Target, a YchJ family protein from Thiomicrospira (possibly one domain of it): MLNSNNSLPKSSKGCACTSGKKYSDCCQPLHNKTQPALTAEALMRSRFSGFCLGLTDYLLKSWCDTTRPNDLDLTDQPNWLKLVIYQTHMGLEKHAIGTVEFGAFYQHGEKLEEMREISQFQRNSNGQWCYLSGEIIS

Starting design, a 69-residue minibinder: QRILEFYLSGKPISFINPDKETAEEIKKILEERRRRALESGNAVGAHYLEKVIESFEEAWRRYEEEEAQ

The two are predicted to dock like this:
Amino acid sequence: MLNSNNSLPKSSKGCACTSGKKYSDCCQPLHNKTQPALTAEALMRSRFSGFCLGLTDYLLKSWCDTTRPNDLDLTDQPNWLKLVIYQTHMGLEKHAIGTVEFGAFYQHGEKLEEMREISQFQRNSNGQWCYLSGEIIS
Amino acid sequence: QRILEFYLSGKPISFINPDKETAEEIKKILEERRRRALESGNAVGAHYLEKVIESFEEAWRRYEEEEAQ
């Protein structure tokens, strides 16, 4: 249950994907599967907040079947602070593929570090967006 | 375990004054975790650990230089 006394944010809190929306109006419906992601960017934002919240099952299920890892261990991830979307190409409701270039920021020591990625997305057999692959470029 | 978390934080090594054997042991643990992340398809985690290892190597080099003065 997402609203227990664990690390998951309450539904009224700002979304970890840094969209500026409340979690309940942004990624929570995707995480609790009451709504599918309508765009590649929406899926990407939900995956970023999924990493922040440690939602391993959500991350695995939102991967495309052809690239999904057998297991996902989030123990060694940084403490993600914010997300910046730099570009998107396609990935809209009418499209079958999409890319998102983003920067994910974390603090290491006194430095604010950025992990920049170009992520690729496509539709699965159910017509839903899934994460295909990414290239880390920084 | 607490020493590993310290290295992951990026804080100056001088705060804990580790001996060289302990530092080398921690580096081996980080490399193993990096390898496991790659094997599990966690490219993000592996990349992060690579950056941590690089940062640790640089910090350790500076620490040894300060101790040698």

The site combines an acidic target loop, from Pro69 to Trp80, with strands carrying Tyr106, His108, Met115 and Ile136. From the binder's second helix, Val44 rests on target Trp80 and Met115, His47 on Met115 and Ile136, and Tyr48 on Asp76, Gln77, Pro78 and Tyr106. Binder Arg33, in the first helix, forms a salt bridge with target Asp76.

All structures and binding changes here come from a computer model judging predicted interfaces, with nothing measured. Every swap is in the binder, and each variant is built from and compared with the best design so far.

## Positions 33, 43 and 55

Do Arg33Glu, Ala43Pro and Ser55Gly reduce binding to the target? Yes, predicted binding falls sharply, and no reliable pose emerges. Glutamate would repel target Asp76, and glycine cannot make Ser55's side-chain hydrogen bond to target His108. Proline and glycine may also unsettle the second helix.

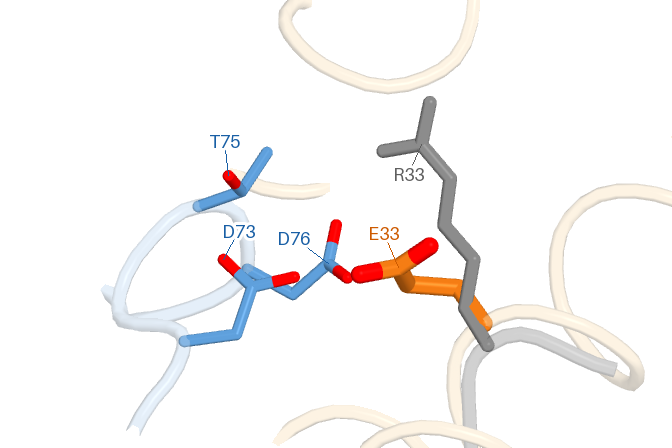
Arg33Glu is overlaid on the earlier pose near target Asp73, Thr75 and Asp76, with the old side chain gray, the new one orange and target residues blue. Here and below, any dashes link polar atoms that lie close in one sampled model; a bond that most other predictions lack is treated as absent in the text.

## Positions 10, 41 and 51

The Gly10Asn, Gly41Val, Lys51Leu variant binds better: agree or disagree? Disagree; it is predicted to bind far worse, with its placement uncertain. All three original residues only graze the target, so contacts explain little. The binder's loops may need the backbone freedom these glycines allow.

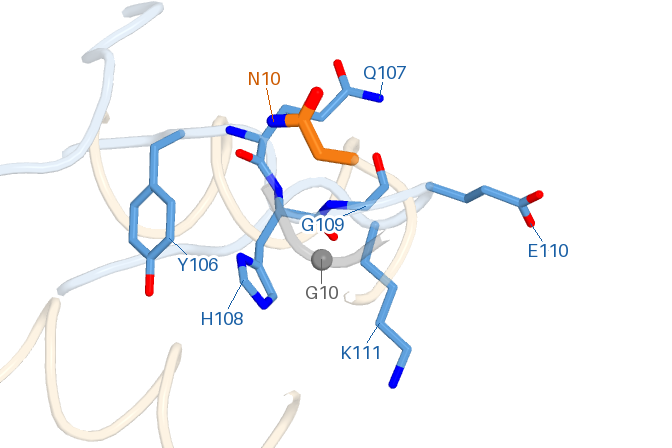
Gly10Asn is overlaid on the earlier pose beside target residues Tyr106 through Lys111.

## Positions 26, 43 and 45

Is the interaction likely to be reinforced by Ile26Val, Ala43Lys and Gly45Arg? Yes, the model predicts a gain, and all three carry forward.

In the second helix, Gly45 only brushes target Asp76. Arg45 forms salt bridges with target Asp73 and Asp76 and hydrogen bonds to Thr75. Lys43 trades alanine's faint touch on target Ile136 for a hydrogen bond to the Gly134 backbone. Position 26 has no steady contact. Long, positive side chains plausibly suit this site, though the swaps share the credit.

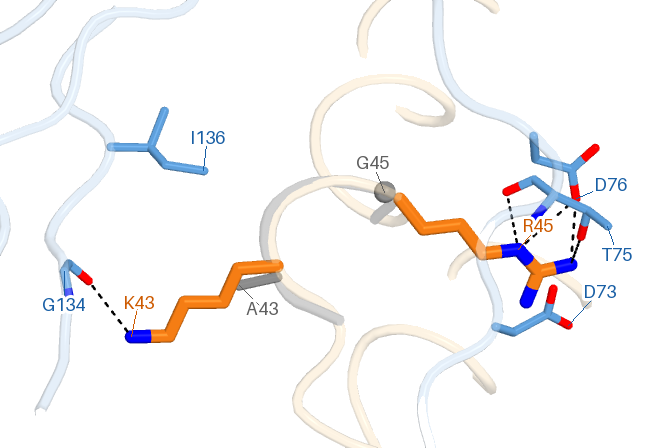
Gly45Arg and Ala43Lys appear with target Asp73, Thr75, Asp76, Gly134 and Ile136.

## Positions 33 and 40

Do Arg33His and Ser40Asp reduce binding? Yes, heavily in the prediction, which gives no dependable pose. Histidine is shorter and mostly neutral, a poor substitute in the salt bridge to target Asp76. Ser40 skims target Pro69, so aspartate there may bring unwelcome negative charge toward the acidic loop.

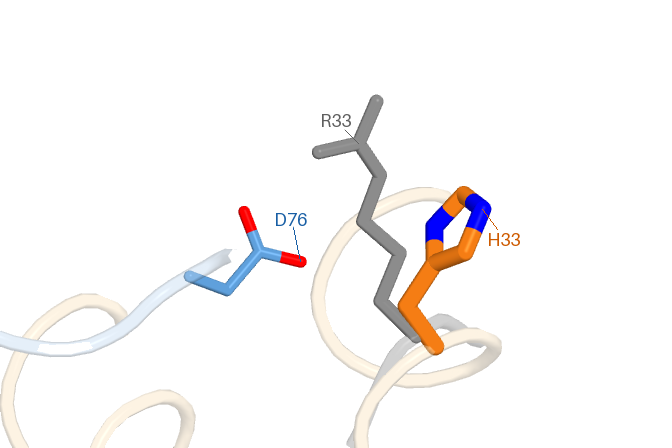
Arg33His is overlaid on the earlier pose beside target Asp76.

## Positions 7 and 67

The Tyr7Gln, Glu67Ala variant binds better: agree or disagree? Agree; predicted binding improves, and both swaps are kept.

On the binder's first strand, Tyr7 hardly meets target His108, whereas the slimmer Gln7 settles against His108 and Gly109. Binder Ser9 shifts its hydrogen bonding from target Gly109 to the Gln77 backbone, and binder Tyr48 loses a bond to target His108. Position 67 has no steady contact, making glutamine the likelier contributor.

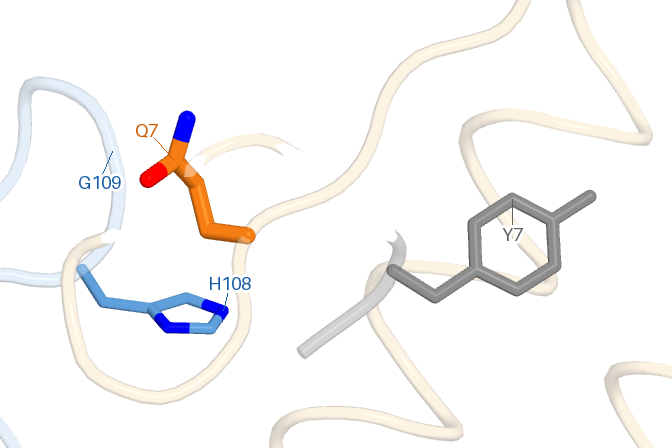
Tyr7Gln appears with target His108 and Gly109, the old binder overlaid on the new pose.

## Positions 45, 51 and 52

Are Arg45Tyr, Lys51Leu and Val52Thr likely to reinforce the interaction? No, they are predicted to undermine it badly, leaving the pose unresolved. Tyrosine lacks the charge that pairs Arg45 with target Asp73 and Asp76. Leucine likewise cannot keep the salt bridge Lys51 makes with target Glu113 in this design. Val52 only brushes target His108.

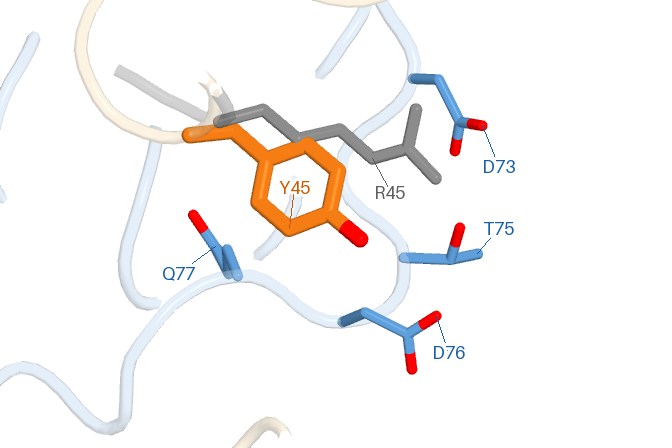
Arg45Tyr appears with target Asp73, Thr75, Asp76 and Gln77.

## Positions 8, 33 and 51

Do Leu8Ala, Arg33Asp and Lys51Gly reduce binding? Yes, the predicted loss is large, with no trustworthy placement. Asp33 would set like charges together at target Asp76, while Gly51 has no side chain to reach target His108 or Glu113. Leu8 has just a light contact with target Asp76.

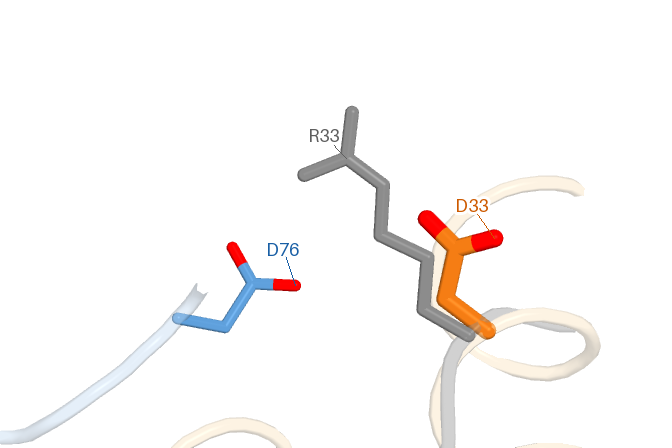
Arg33Asp is overlaid on the earlier pose next to target Asp76.

## Positions 47 and 57

The His47Tyr, Glu57Asp variant binds better: agree or disagree? Disagree; it is predicted to be about equal and is not kept. Tyrosine preserves histidine's packing on target Met115 and Ile136, still hydrogen bonds to Ser138, and also reaches the Glu114 backbone. Binder Arg45 loses its packing on target Asp76, and position 57 has no steady contact. Either ring seems to suit this hydrophobic patch.

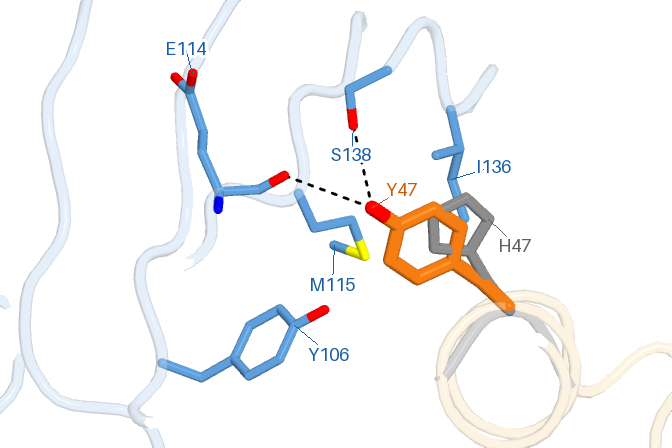
His47Tyr appears with target Tyr106, Glu114, Met115, Ile136 and Ser138.

## Positions 7 and 47

Is the interaction likely to be reinforced by Gln7Tyr and His47Tyr? No, it is likely to be greatly undermined. The pose shifts, Tyr7 loses glutamine's hold on target His108 and Gly109, and binder Ser9 lets go of target Gln77. Tyr47 still covers target Met115 and Ile136. Since the previous variant tolerates Tyr47, position 7 is the probable cause.

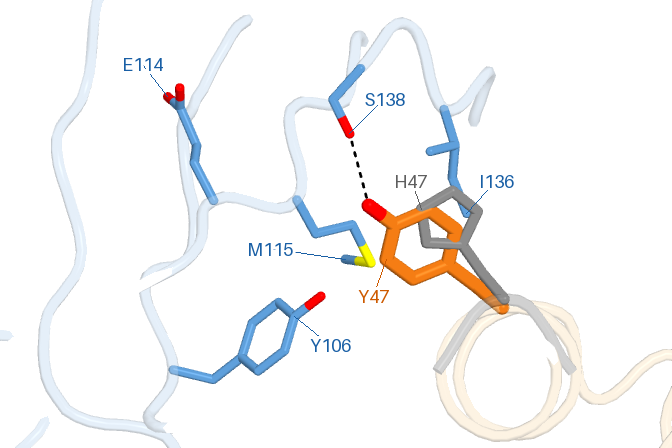
His47Tyr is shown among target Tyr106, Glu114, Met115, Ile136 and Ser138.

## Positions 43, 48 and 51

Do Lys43Leu, Tyr48His and Lys51Ile reduce binding? Yes, computed binding drops steeply, and the model cannot settle on a pose. Hydrophobic side chains cannot replace Lys43's hydrogen bond to target Gly134 or Lys51's salt bridge to Glu113. Histidine may also be too small to span target Pro78 and Tyr106 as Tyr48 does.

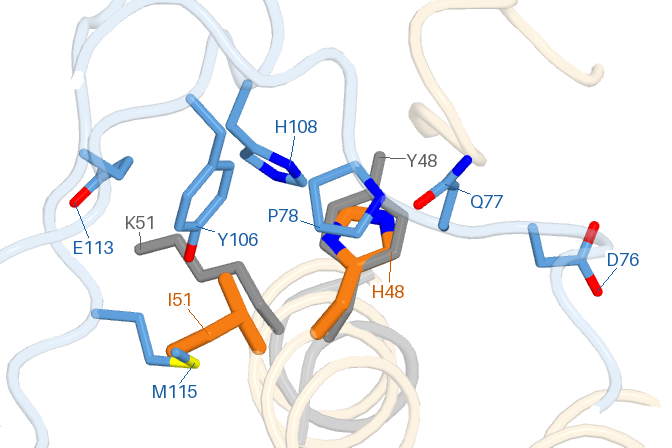
Tyr48His and Lys51Ile appear with target Asp76, Gln77, Pro78, Tyr106, His108 and Glu113.

## Positions 40, 43 and 48

The Ser40Ala, Lys43Val, Tyr48Phe variant binds better: agree or disagree? Disagree; predicted binding is much weaker. Phe48 retains tyrosine's packing and adds target His108, while Ala40 stays at the fringe. Val43 loses the hydrogen bond to target Gly134 and only grazes Ile136. That is the clearest loss, although tyrosine's missing hydroxyl could matter too.

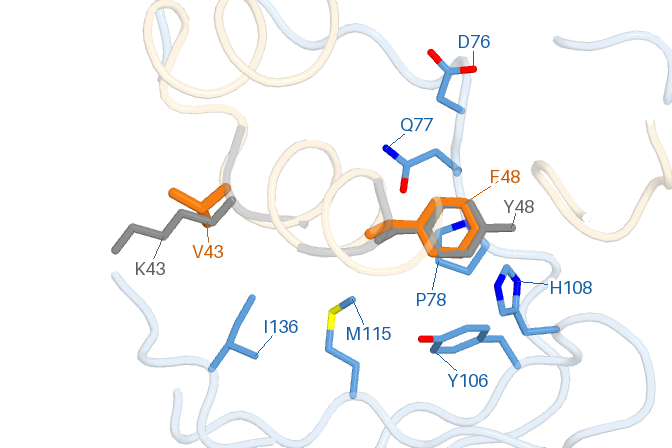
Tyr48Phe and Lys43Val appear with target Asp76, Gln77, Pro78, Tyr106, His108 and Ile136.

## Positions 12, 47 and 49

Are Pro12Ala, His47Tyr and Leu49Phe likely to reinforce the interaction? Yes, predicted binding rises, and all three carry forward.

Tyr47 stays on target Met115 and Ile136, exchanging histidine's backbone hydrogen bond at Ser138 for one at Glu114. Phe49 touches target Asp76 less than leucine does, and binder Arg45 and Tyr48 also lose contacts there. Binder Ser9 now hydrogen bonds to the Asp76 backbone, and Gln7 to the backbone of target Gly109. Position 12, on the second strand, has no steady contact. As Tyr47 brings no gain in earlier combinations, this wider rearrangement may be what helps.

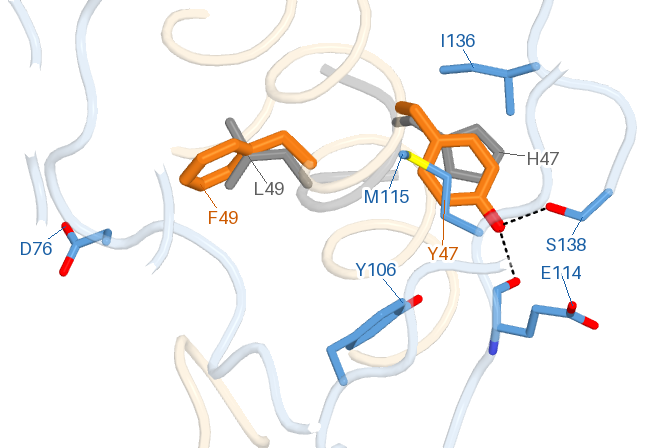
His47Tyr and Leu49Phe appear with target Asp76, Tyr106, Glu114, Met115, Ile136 and Ser138.

## Positions 28, 29 and 40

Do Lys28Arg, Ile29Glu and Ser40Gly reduce binding? No, predicted binding holds, though without a gain they are not kept. Positions 28 and 29, in the first helix, make no lasting contact. Gly40 skims target Pro69, Asn70 and Asp71 just as serine does, suggesting that the hydroxyl contributes little.

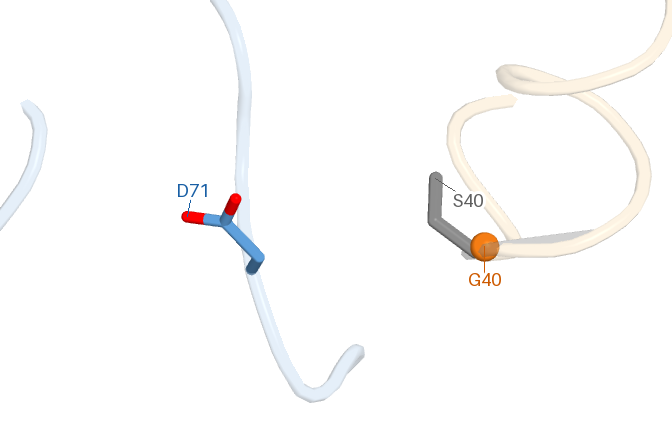
Ser40Gly appears beside target Asp71.

## Positions 28 and 50

The Lys28Arg, Glu50Arg variant binds better: agree or disagree? Disagree; the model rates it about equal, so the best design so far stands. Position 28 still lacks a contact, and Arg50 gains only a faint one with target Ser138, while binder Tyr47 picks up target Tyr106. Extra positive charge apparently does little without a close partner.

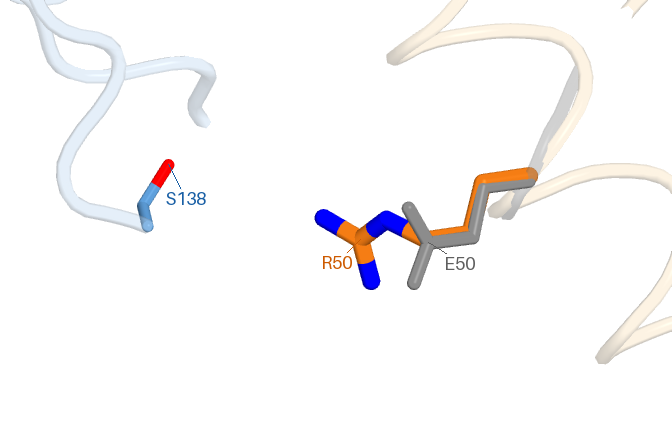
Glu50Arg appears beside target Ser138.

## Positions 42, 43 and 51

Is the interaction likely to be reinforced by Asn42Trp, Lys43Leu and Lys51Val? No, it is likely to be severely weakened. In the loop before the second helix, Trp42 lies against target Phe51, Leu72, Asp73 and Leu74 but gives up asparagine's hydrogen bond to the Asp73 backbone. Leu43 loses the bond to target Gly134, and binder Tyr47 its bond to target Glu114. Val51 gains contact with target His108. The added packing seems unable to repay the lost polar contacts.

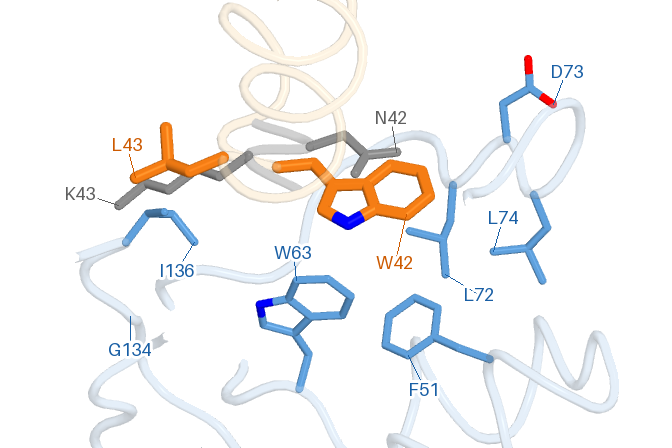
Asn42Trp and Lys43Leu appear with target Phe51, Leu72, Asp73, Leu74, Gly134 and Ile136.

## Positions 7, 33 and 45

Do Gln7Asn, Arg33Lys and Arg45His reduce binding? Yes, by a wide margin in the prediction. The shorter Asn7 loses contact with target His108 and the hydrogen bond to Gly109. His45 still bonds to the target's Asp73 backbone but forfeits the salt bridge and the bond to Thr75. Lys33 keeps its salt bridge to target Asp76, so suspicion falls mainly on the other two swaps.

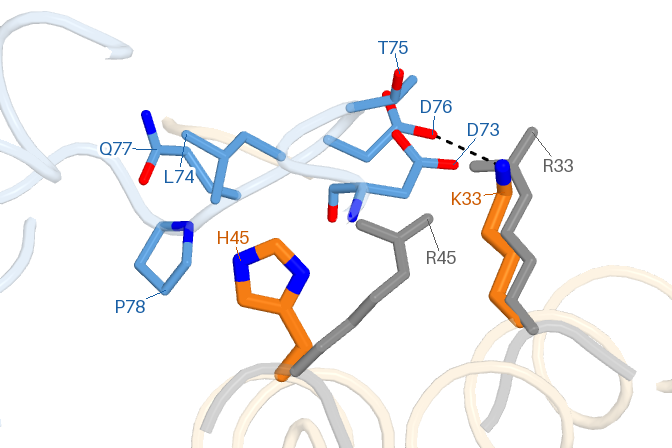
Arg45His and Arg33Lys appear with target residues Asp73 through Pro78.

## Positions 10, 42 and 48

The Gly10Asn, Asn42Thr, Tyr48Gln variant binds better: agree or disagree? Disagree; it is predicted to bind far worse and has no credible pose. Glutamine lacks the ring that Tyr48 lays against target Gln77, Pro78 and Tyr106. Threonine may not reproduce Asn42's bond to target Asp73, and the loop loses its flexible Gly10. Any of these could contribute.

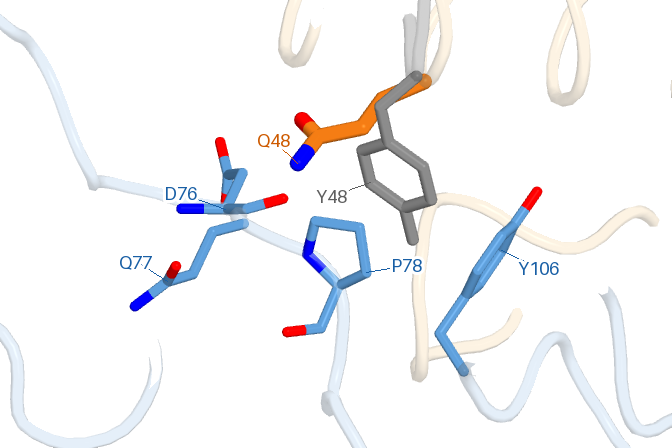
Tyr48Gln appears with target Asp76, Gln77, Pro78 and Tyr106.

## Positions 8, 40 and 45

Are Leu8Ile, Ser40Leu and Arg45Met likely to reinforce the interaction? No, predicted binding declines. Ile8 keeps leucine's contact with target Asp76, and Leu40 remains peripheral. Met45 rests on target Gln77 but loses arginine's salt bridge and hydrogen bonds at Asp73 and Thr75, suggesting that length alone is not enough. Binder Ser9 and Tyr47 also lose hydrogen bonds, though Arg33 gains one to target Thr75.

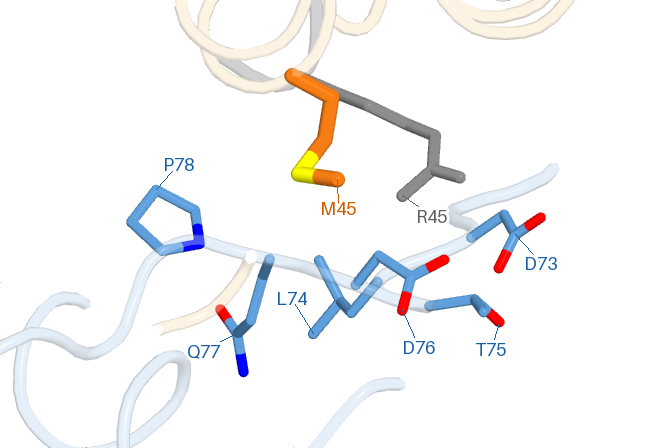
Arg45Met appears with target residues Asp73 through Pro78.

## What the predictions favor

The best design overall carries Tyr7Gln, Pro12Ala, Ile26Val, Ala43Lys, Gly45Arg, His47Tyr, Leu49Phe and Glu67Ala. Its interface is confidently modelled, and it is predicted to bind far better than the starting design.

Final sequence: QRILEFQLSGKAISFINPDKETAEEVKKILEERRRRALESGNKVRAYYFEKVIESFEEAWRRYEEEAAQ

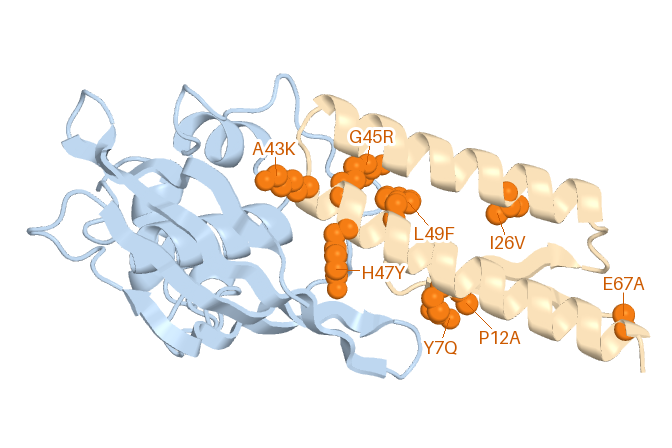
The final complex shows the target in pale blue and the binder in pale orange, with side chains changed from the start as orange spheres.

The predictions favor positive charge aimed at the target's acidic loop, with binder Arg45 at Asp73 and Arg33 at Asp76. They also favor polar side chains that reach the target's backbone: Gln7 to Gly109, Ser9 to Asp76 and Gln77, Asn42 to Asp73, and Lys43 to Gly134. Binder Ser55 adds a hydrogen bond to target His108.

The hydrophobic contacts come from binder Val44 on target Trp80 and Met115, a tyrosine or histidine ring at 47 on Met115 and Ile136, and Tyr48 across Pro78 and Tyr106.

Because swaps are tested in groups, the cautions are inferences. The predictions disfavor acidic residues at binder position 33, uncharged replacements for Arg45, hydrophobic replacements for Lys43, and tyrosine or asparagine in place of Gln7. Variants that replace Tyr48, Lys51 or the loop glycines at 10 and 41 also fare poorly, so these residues are best left in place.